# Side-chain changes in a nanobody against a bacterial DUF559 domain-containing protein

Target, a bacterial DUF559 domain-containing protein: MPNTSNPALRAYAQKLRRNMTAEERRLWNGFLRSLPFTVNRQKVIGNFIVDFYCARARLVIELDGSQHYRKTGKAADHARDAFLNSLGLTVLRYSNLDINRNFTGVCADIARHLP

Starting nanobody, the first reference (both chains are numbered sequentially): QVQLVESGGGLVQPGGSLRLSCAASGSVSLIISSGWYRQAPGKQRELVAHISYGGSTNYADSVKGRFTISRDNAKNTVYLQMNSLKPEDTAVYYCNEYPLGYDEDDPDDYFTEESWGQGTQVTVSS

Predicted starting complex, target first:
Amino acid sequence: MPNTSNPALRAYAQKLRRNMTAEERRLWNGFLRSLPFTVNRQKVIGNFIVDFYCARARLVIELDGSQHYRKTGKAADHARDAFLNSLGLTVLRYSNLDINRNFTGVCADIARHLP
Amino acid sequence: QVQLVESGGGLVQPGGSLRLSCAASGSVSLIISSGWYRQAPGKQRELVAHISYGGSTNYADSVKGRFTISRDNAKNTVYLQMNSLKPEDTAVYYCNEYPLGYDEDDPDDYFTEESWGQGTQVTVSS
């Protein structure tokens, strides 16, 4: 799903926004959507779709259980993170277990990166 | 539900000091950020001071060097120390916070919602 073909990538991002995992919904509805900063869901950046993006904080948030994470695997994570870091973005990554068993810790960790 | 209670306002002479407090209570897991705003009669509400979760602070130019915002996380309380007060500081002061709250009937159901205090009057007059 390379960014260069783009109708497919944009369509896939839209599908992901309509079909968020339970952990994505929990983080979105319980925390991210109500922040005083715009947070985009399933944002296309380069050739990648990231779970959450906050431009104001230059922050990407990734959940390991997301559909695009499962497709790309862990080896691809390094290249993805290196690309995002090269754009000046900070990448925070959390497991579904982090979301389900330590939600307040996840929120505190994200909050440390907010202006 | 999260409730914010301000205190510490009052009447003070120019050059005096006051310390405002804003205590958050209720079903609160943490406070993401806190701020103080003020509104004088006939004017728009303006930001006075803000403190992020990580401790970064921001002040209106008119109060820099005179006011200090701080937070006690153990007490869920934010403070505004106001020194060298001027008549122009006369206003109702409001605290504003973004708490991470939870539903008491389902404590795993978290939410964030902007909260405001009811305001405390500060009057600086001879």

Every structure and effect described here comes from computer prediction, not from measurement.

## Design 1: Ser52Trp and Tyr110Asp

With Ser52Trp and Tyr110Asp, the predicted binding is much looser than the reference's. In the reference, the binder's Ser52 in CDR2 only grazes target Leu114 and Pro115, while its Tyr110 in CDR3 rests against target Arg26, Phe103 and Thr104. The variant has no reliable docked position. Tryptophan may crowd the first site, and aspartate may leave the second poorly covered.

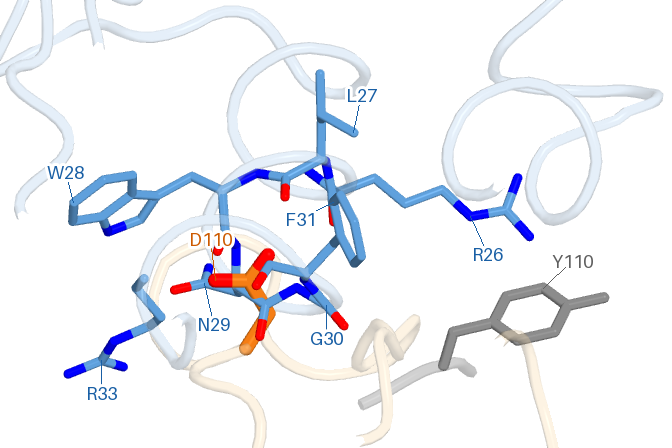
Tyr110Asp overlaid on the reference pose near target Arg26, Gly30 and Phe31, with the old side chain gray, the new one orange and target residues blue. These views use one predicted model apiece and draw its polar contacts as dashes; some don't hold up in repeat predictions, and the text doesn't count them.

## Design 2: Ile32Val

The Ile32Val mutant is expected to bind the target more avidly than the reference. Ile32 in CDR1 contacts target Phe31; valine keeps that contact and adds target Leu35, while the binder's Leu30 gains target Cys107. Removing one carbon may let the loop settle closer to this hydrophobic patch. This design becomes the reference.

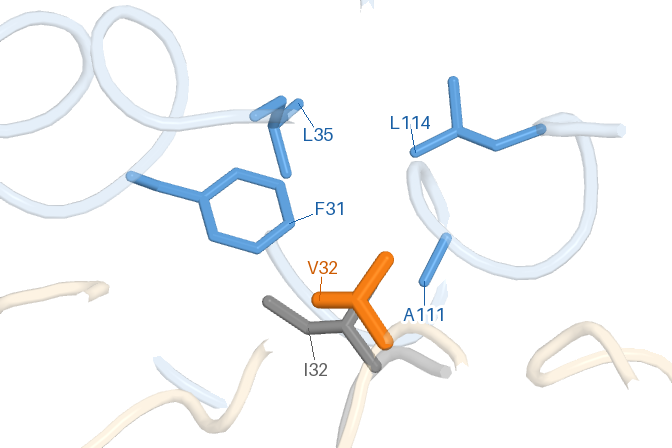
Ile32Val with target Phe31, Leu35, Ala111 and Leu114.

## Design 3: Tyr110Met and Thr112Val

Introduce Tyr110Met and Thr112Val, and the prediction is a large decline in binding. In the reference, the binder's Thr112 in CDR3 hydrogen-bonds to target Gly30 and Ser34. Valine lacks its hydroxyl, and methionine lacks the ring of Tyr110. No dependable complex emerges, and this pair alone cannot show which change is responsible.

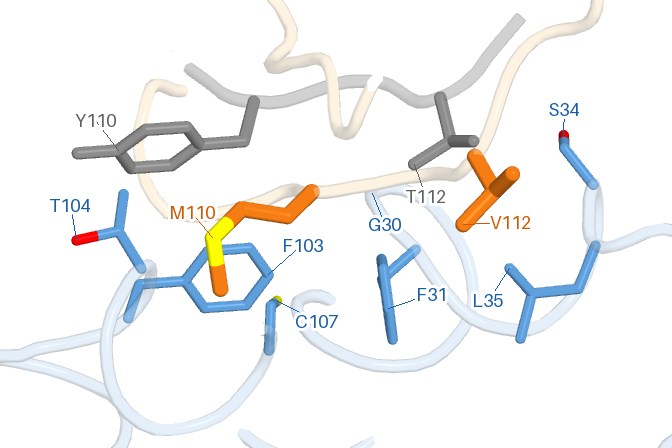
Thr112Val and Tyr110Met overlaid on the reference pose near target Gly30, Ser34 and Phe103.

## Design 4: Ser29Leu and Tyr110Met

Ser29Leu with Tyr110Met is predicted to bind far more loosely than the reference. The binder's Ser29 in CDR1 lies against target Thr104, which Tyr110 also touches, so both changes affect the same patch. The model cannot place the variant with confidence.

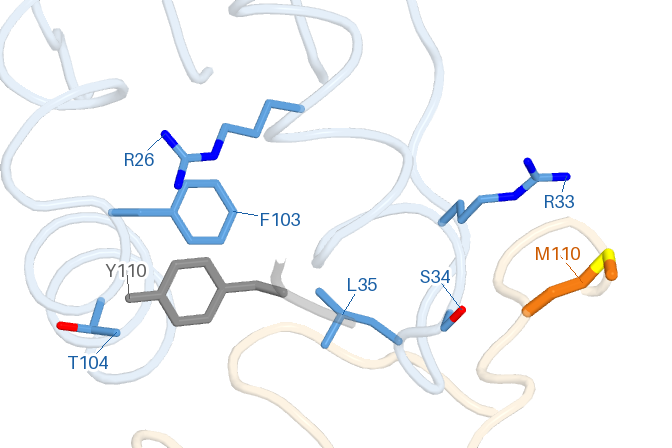
Tyr110Met overlaid on the reference pose near target Arg26, Phe103 and Thr104.

## Design 5: Tyr110Met

The Tyr110Met single mutant is expected to bind much less avidly than the reference. Again no reliable pose forms, so this change could by itself account for designs 3 and 4. In this background, a flexible methionine apparently cannot replace the broad ring that spans target Arg26, Phe103 and Thr104.

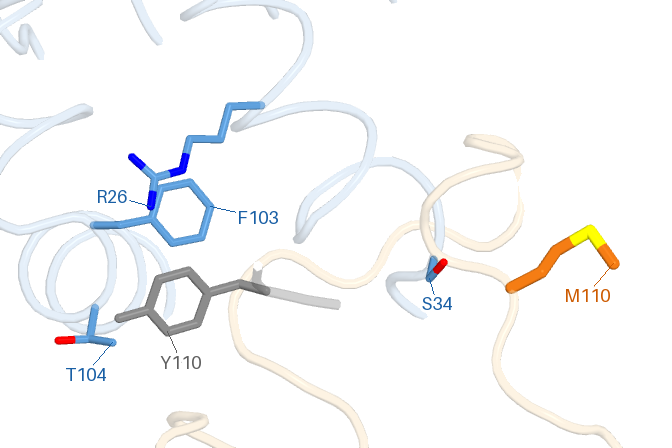
Tyr110Met overlaid on the reference pose near target Arg26, Ser34, Phe103 and Thr104.

## Design 6: Phe111Val

Introduce Phe111Val, and modelled binding falls sharply. The binder's Phe111 in CDR3 only brushes target Gly30, yet the variant has no convincing pose. So faint a contact does not explain the loss. Valine branches close to the backbone and may disturb the shape of the loop.

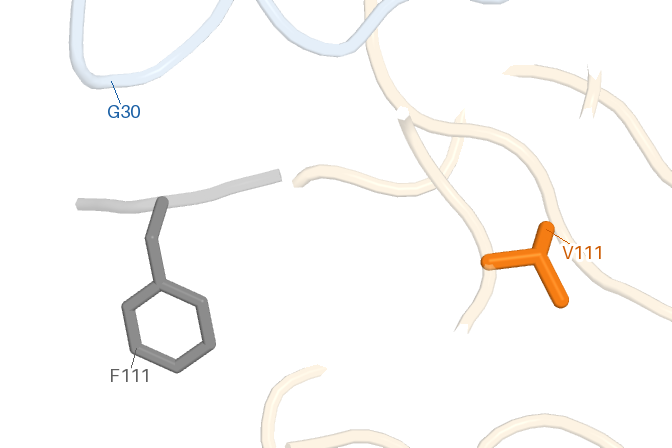
Phe111Val overlaid on the reference pose near target Gly30.

## Design 7: Asp108Glu and Thr112Leu

For Asp108Glu with Thr112Leu, predicted binding is much weaker than the reference's, and the docking becomes uncertain. The binder's Asp108 in CDR3 bonds to target Arg26 through its backbone, a bond glutamate could in principle keep. Leucine removes the Thr112 hydroxyl and may be too bulky beside target Gly30 and Ser34, though neither change is tested alone.

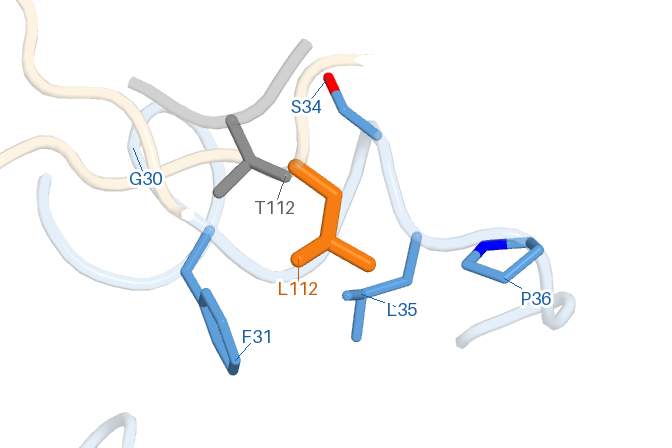
Thr112Leu overlaid on the reference pose near target Gly30, Phe31 and Ser34.

## Design 8: Phe111His and Thr112Val

The mutant carrying Phe111His and Thr112Val is expected to bind more avidly than the reference. The binder's His111 lightly touches target Asn29 as well as Gly30. Val112 keeps the backbone-to-backbone hydrogen bond with target Gly30 and the packing against Ser34, loses threonine's other hydrogen bonds, and gains contact with Phe31. Elsewhere, the binder's Leu100 loses target Thr104.

Valine has nearly the shape of threonine, and its extra methyl group may suit the aromatic neighbor, while histidine offers a more polar ring. The credit cannot be divided, and both changes enter the reference.

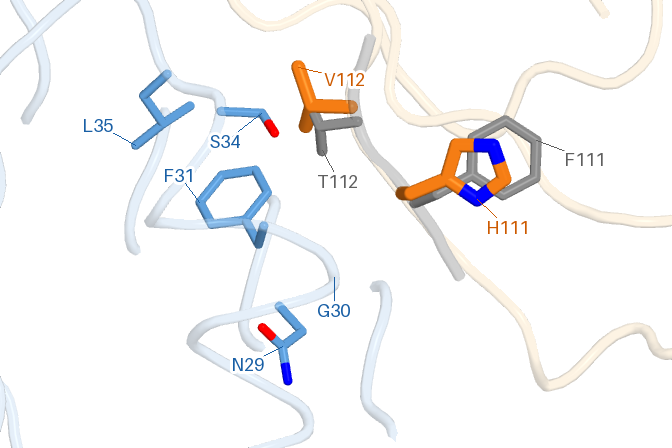
Thr112Val and Phe111His with target Asn29, Gly30, Phe31 and Ser34.

## Design 9: Tyr98Arg and His111Gly

Introduce Tyr98Arg and His111Gly, and the expected result is a steep decline in binding. The binder's Tyr98 in CDR3 rests on target Pro36, a common pairing of rings. Arginine puts a charge there, while glycine removes the side chain at 111 and may loosen the loop. No stable placement is found.

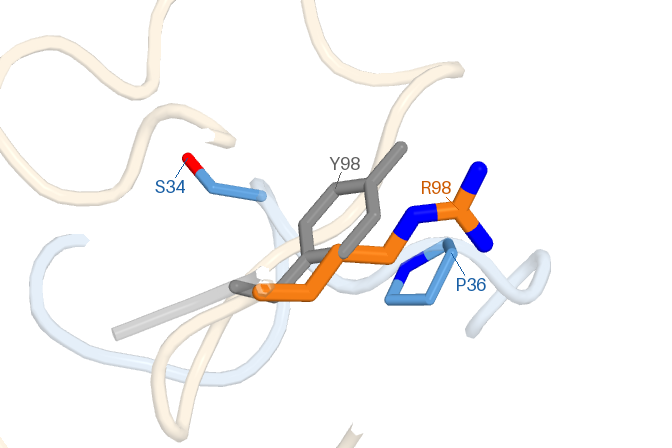
Tyr98Arg overlaid on the reference pose near target Ser34 and Pro36.

## Design 10: Pro99Ile and Tyr110Met

Pro99Ile with Tyr110Met is predicted to bind more tightly than the reference. Position 99 in CDR3 makes no lasting target contact before or after. Tyr110 touches target Phe103 and Thr104 in the reference, whereas Met110 keeps only Phe103. The binder's His111 now packs against target Gly30, and its Val32 loses target Leu35.

These contacts do not readily explain the gain. Methionine is very costly in designs 3 to 5, so context matters: Ile99, His111 or both may shape the loop to accommodate it. Both changes are carried into the reference.

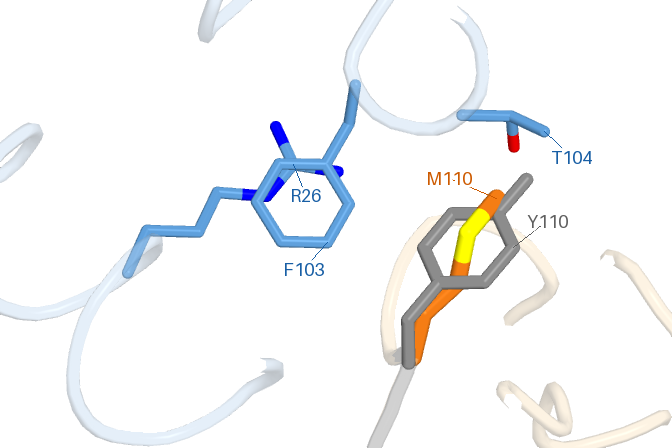
Tyr110Met with target Arg26, Phe103 and Thr104.

## Design 11: Val32Leu and Ser52Met

The Val32Leu and Ser52Met double mutant is expected to bind far less avidly than the reference. The binder's Leu32 still contacts target Phe31, and its Met52 grazes target Leu114 and Pro115 just as serine does. The contacts leave the loss unexplained, although both side chains grow without gaining a partner.

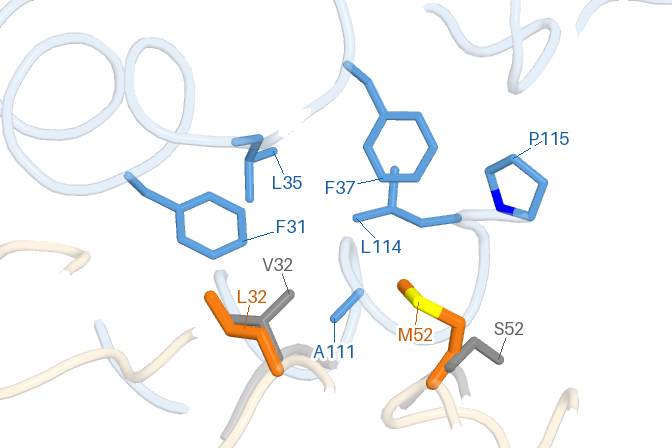
Val32Leu and Ser52Met with target Phe31, Leu35, Leu114 and Pro115.

## Design 12: Leu100Asn and Asp108Ser

Introduce Leu100Asn and Asp108Ser, and predicted binding drops greatly, with no trustworthy pose. The binder's Leu100 in CDR3 covers target Cys107, a nonpolar contact that asparagine probably serves poorly. Serine could retain the backbone bond to target Arg26, but it removes a negative charge near that arginine. Either change may contribute.

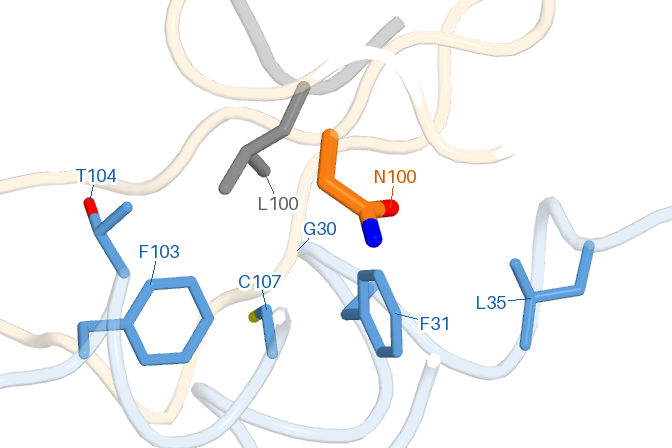
Leu100Asn overlaid on the reference pose near target Phe31, Phe103 and Cys107.

## Design 13: Ser52Pro and Met110Phe

With Ser52Pro and Met110Phe, modelled binding is much looser than the reference's. Neither new residue holds a steady contact: the binder loses its light touch on target Leu114 and Pro115, its packing on Phe103, and the fit of His111 against target Gly30. Proline may distort CDR2, or a rigid ring may no longer fit at 110.

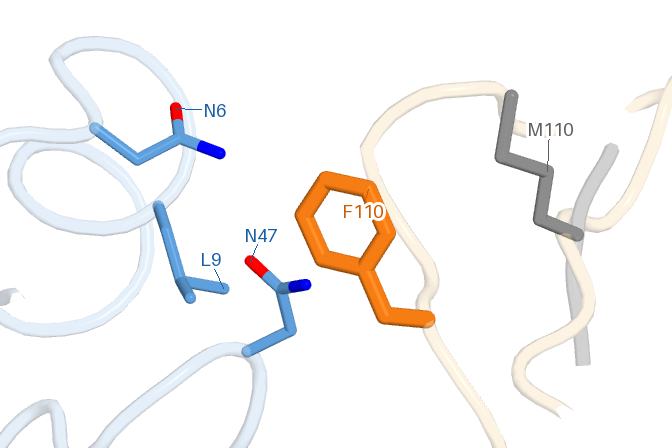
Met110Phe with target Asn6, Leu9 and Asn47, the earlier binder overlaid on the new pose.

## Design 14: Ser52Glu and Met110Gln

The Ser52Glu and Met110Gln mutant is expected to bind much less avidly than the reference. It cannot be docked reliably. Glutamate would bring charge toward target Leu114 and Pro115, and glutamine an amide toward target Phe103. Both plausibly put polar groups against surfaces that prefer nonpolar ones.

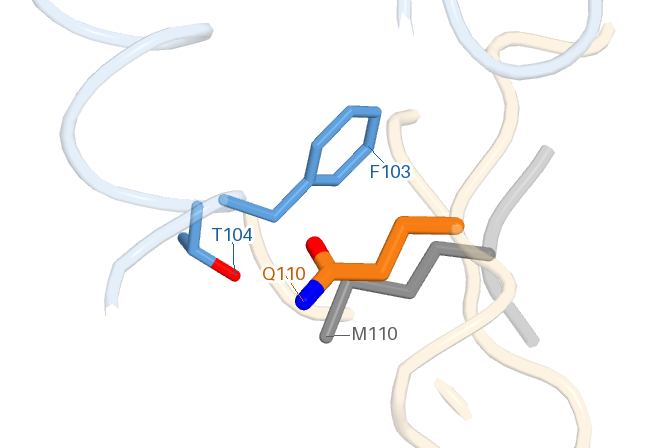
Met110Gln overlaid on the reference pose near target Phe103 and Thr104.

## Design 15: Tyr98Arg and His111Gly

Introduce Tyr98Arg and His111Gly into the present reference, and the prediction is a large decline, again without a credible pose. The binder's His111 now hydrogen-bonds to the backbone of target Asn29 and packs against Gly30. Glycine can supply neither side-chain interaction, and the tyrosine ring on target Pro36 is removed too.

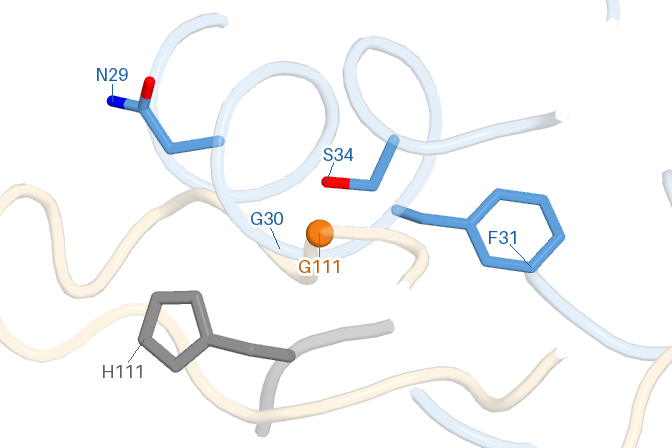
His111Gly overlaid on the reference pose near target Asn29, Gly30, Phe31 and Ser34.

## Design 16: Val112Ser

With Val112Ser, predicted binding is looser than the reference's. The binder's Ser112 keeps the backbone bond to target Gly30 and the contact with Phe31, but exchanges packing against target Ser34 for hydrogen bonds. This isolated change suggests that filling the space with nonpolar atoms is worth more here than added hydrogen bonding, which must compete with water.

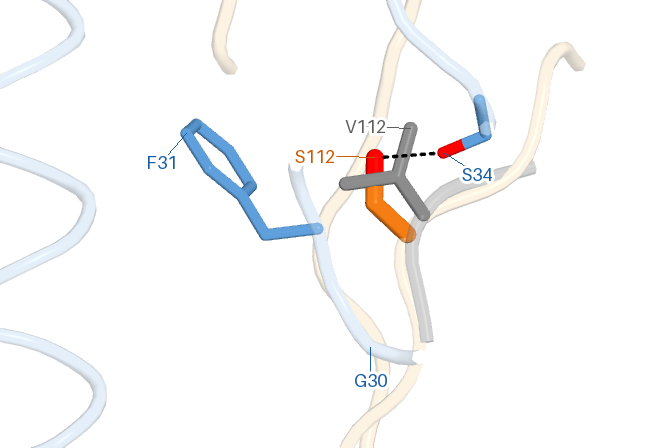
Val112Ser with target Gly30, Phe31 and Ser34.

## Design 17: Ser29Tyr and His111Thr

The Ser29Tyr and His111Thr mutant is expected to bind less avidly than the reference. The binder's Tyr29 packs against target Thr104, which serine only skims in this reference, and its Leu100 and Met110 also gain that contact. Thr111, however, loses the bond to target Asn29 and only brushes Asn29 and Gly30. The added packing apparently does not compensate.

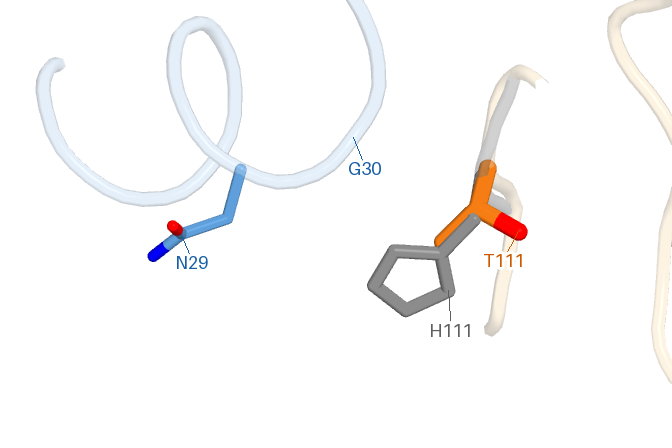
His111Thr with target Asn29 and Gly30.

## Design 18: Ser29Tyr and His111Leu

Introduce Ser29Tyr and His111Leu, and expected binding falls far below the reference's. The binder's Tyr29 and Met110 again gain target Thr104. Leu111 packs against target Gly30, but its side chain cannot hydrogen-bond to Asn29. Since design 17 differs only at 111, threonine fares better there than leucine, suggesting that packing alone is not enough.

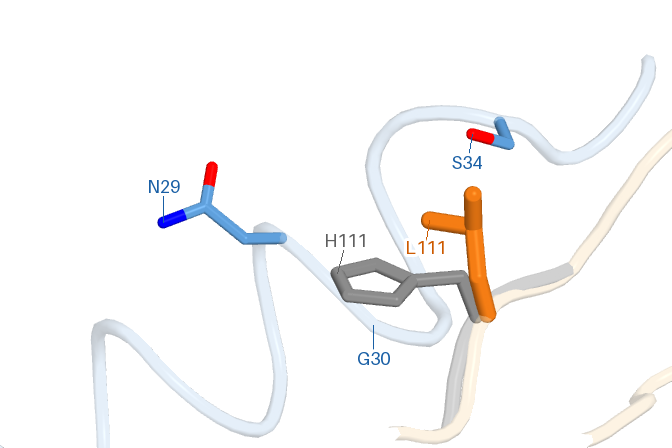
His111Leu with target Asn29, Gly30 and Ser34.

## The resulting nanobody

Design 10 is the best overall, with a confidently modelled interface and much stronger predicted binding than the start. It carries Ile32Val, Pro99Ile, Tyr110Met, Phe111His and Thr112Val.

Final sequence: QVQLVESGGGLVQPGGSLRLSCAASGSVSLIVSSGWYRQAPGKQRELVAHISYGGSTNYADSVKGRFTISRDNAKNTVYLQMNSLKPEDTAVYYCNEYILGYDEDDPDDMHVEESWGQGTQVTVSS

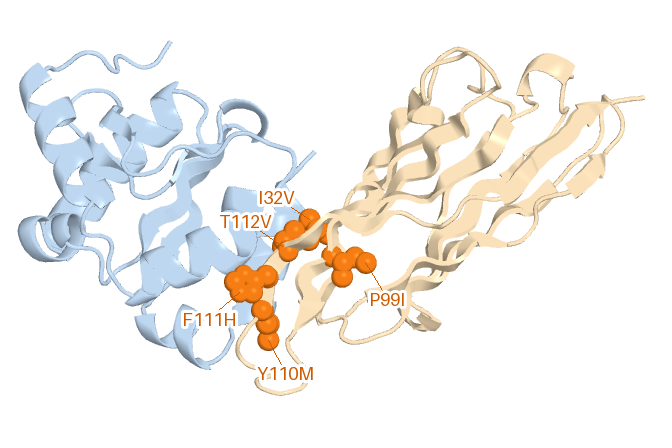
The whole final complex, with the target pale blue, the binder pale orange and side chains that differ from the start as orange spheres.

## What the target wants from a binder

The predictions favor a largely nonpolar interface secured by a few hydrogen bonds involving backbone atoms. Along the target helix containing Gly30, they favor histidine at binder position 111, bonding to target Asn29, and valine at 112, bonding through its backbone to Gly30 and packing against Phe31 and Ser34. A compact valine at binder position 32 also suits target Phe31. The binder's Asp108 backbone holds target Arg26, and its Tyr98 covers target Pro36.

On the other target helix, the binder's Leu30 and Leu100 meet Cys107, and its Leu30 and Tyr53 meet Ala108, with Tyr53 extending to Ala111 and Arg112. Binder positions 30 and 53 are never varied, so their preferences are untested. Position 110 supplies a hydrophobic partner for target Phe103: tyrosine in the original loop, with methionine favored only alongside Ile99, His111 and Val112.

The predictions argue against valine or leucine at binder position 111 and serine at 112. Replacing Ser52, shortening 111 to glycine, and placing charged or amide side chains at 98, 100 or 110 also fare badly, though always in paired changes. Extra contacts alone do not earn a better prediction, and a side chain has to be judged within the loop that presents it.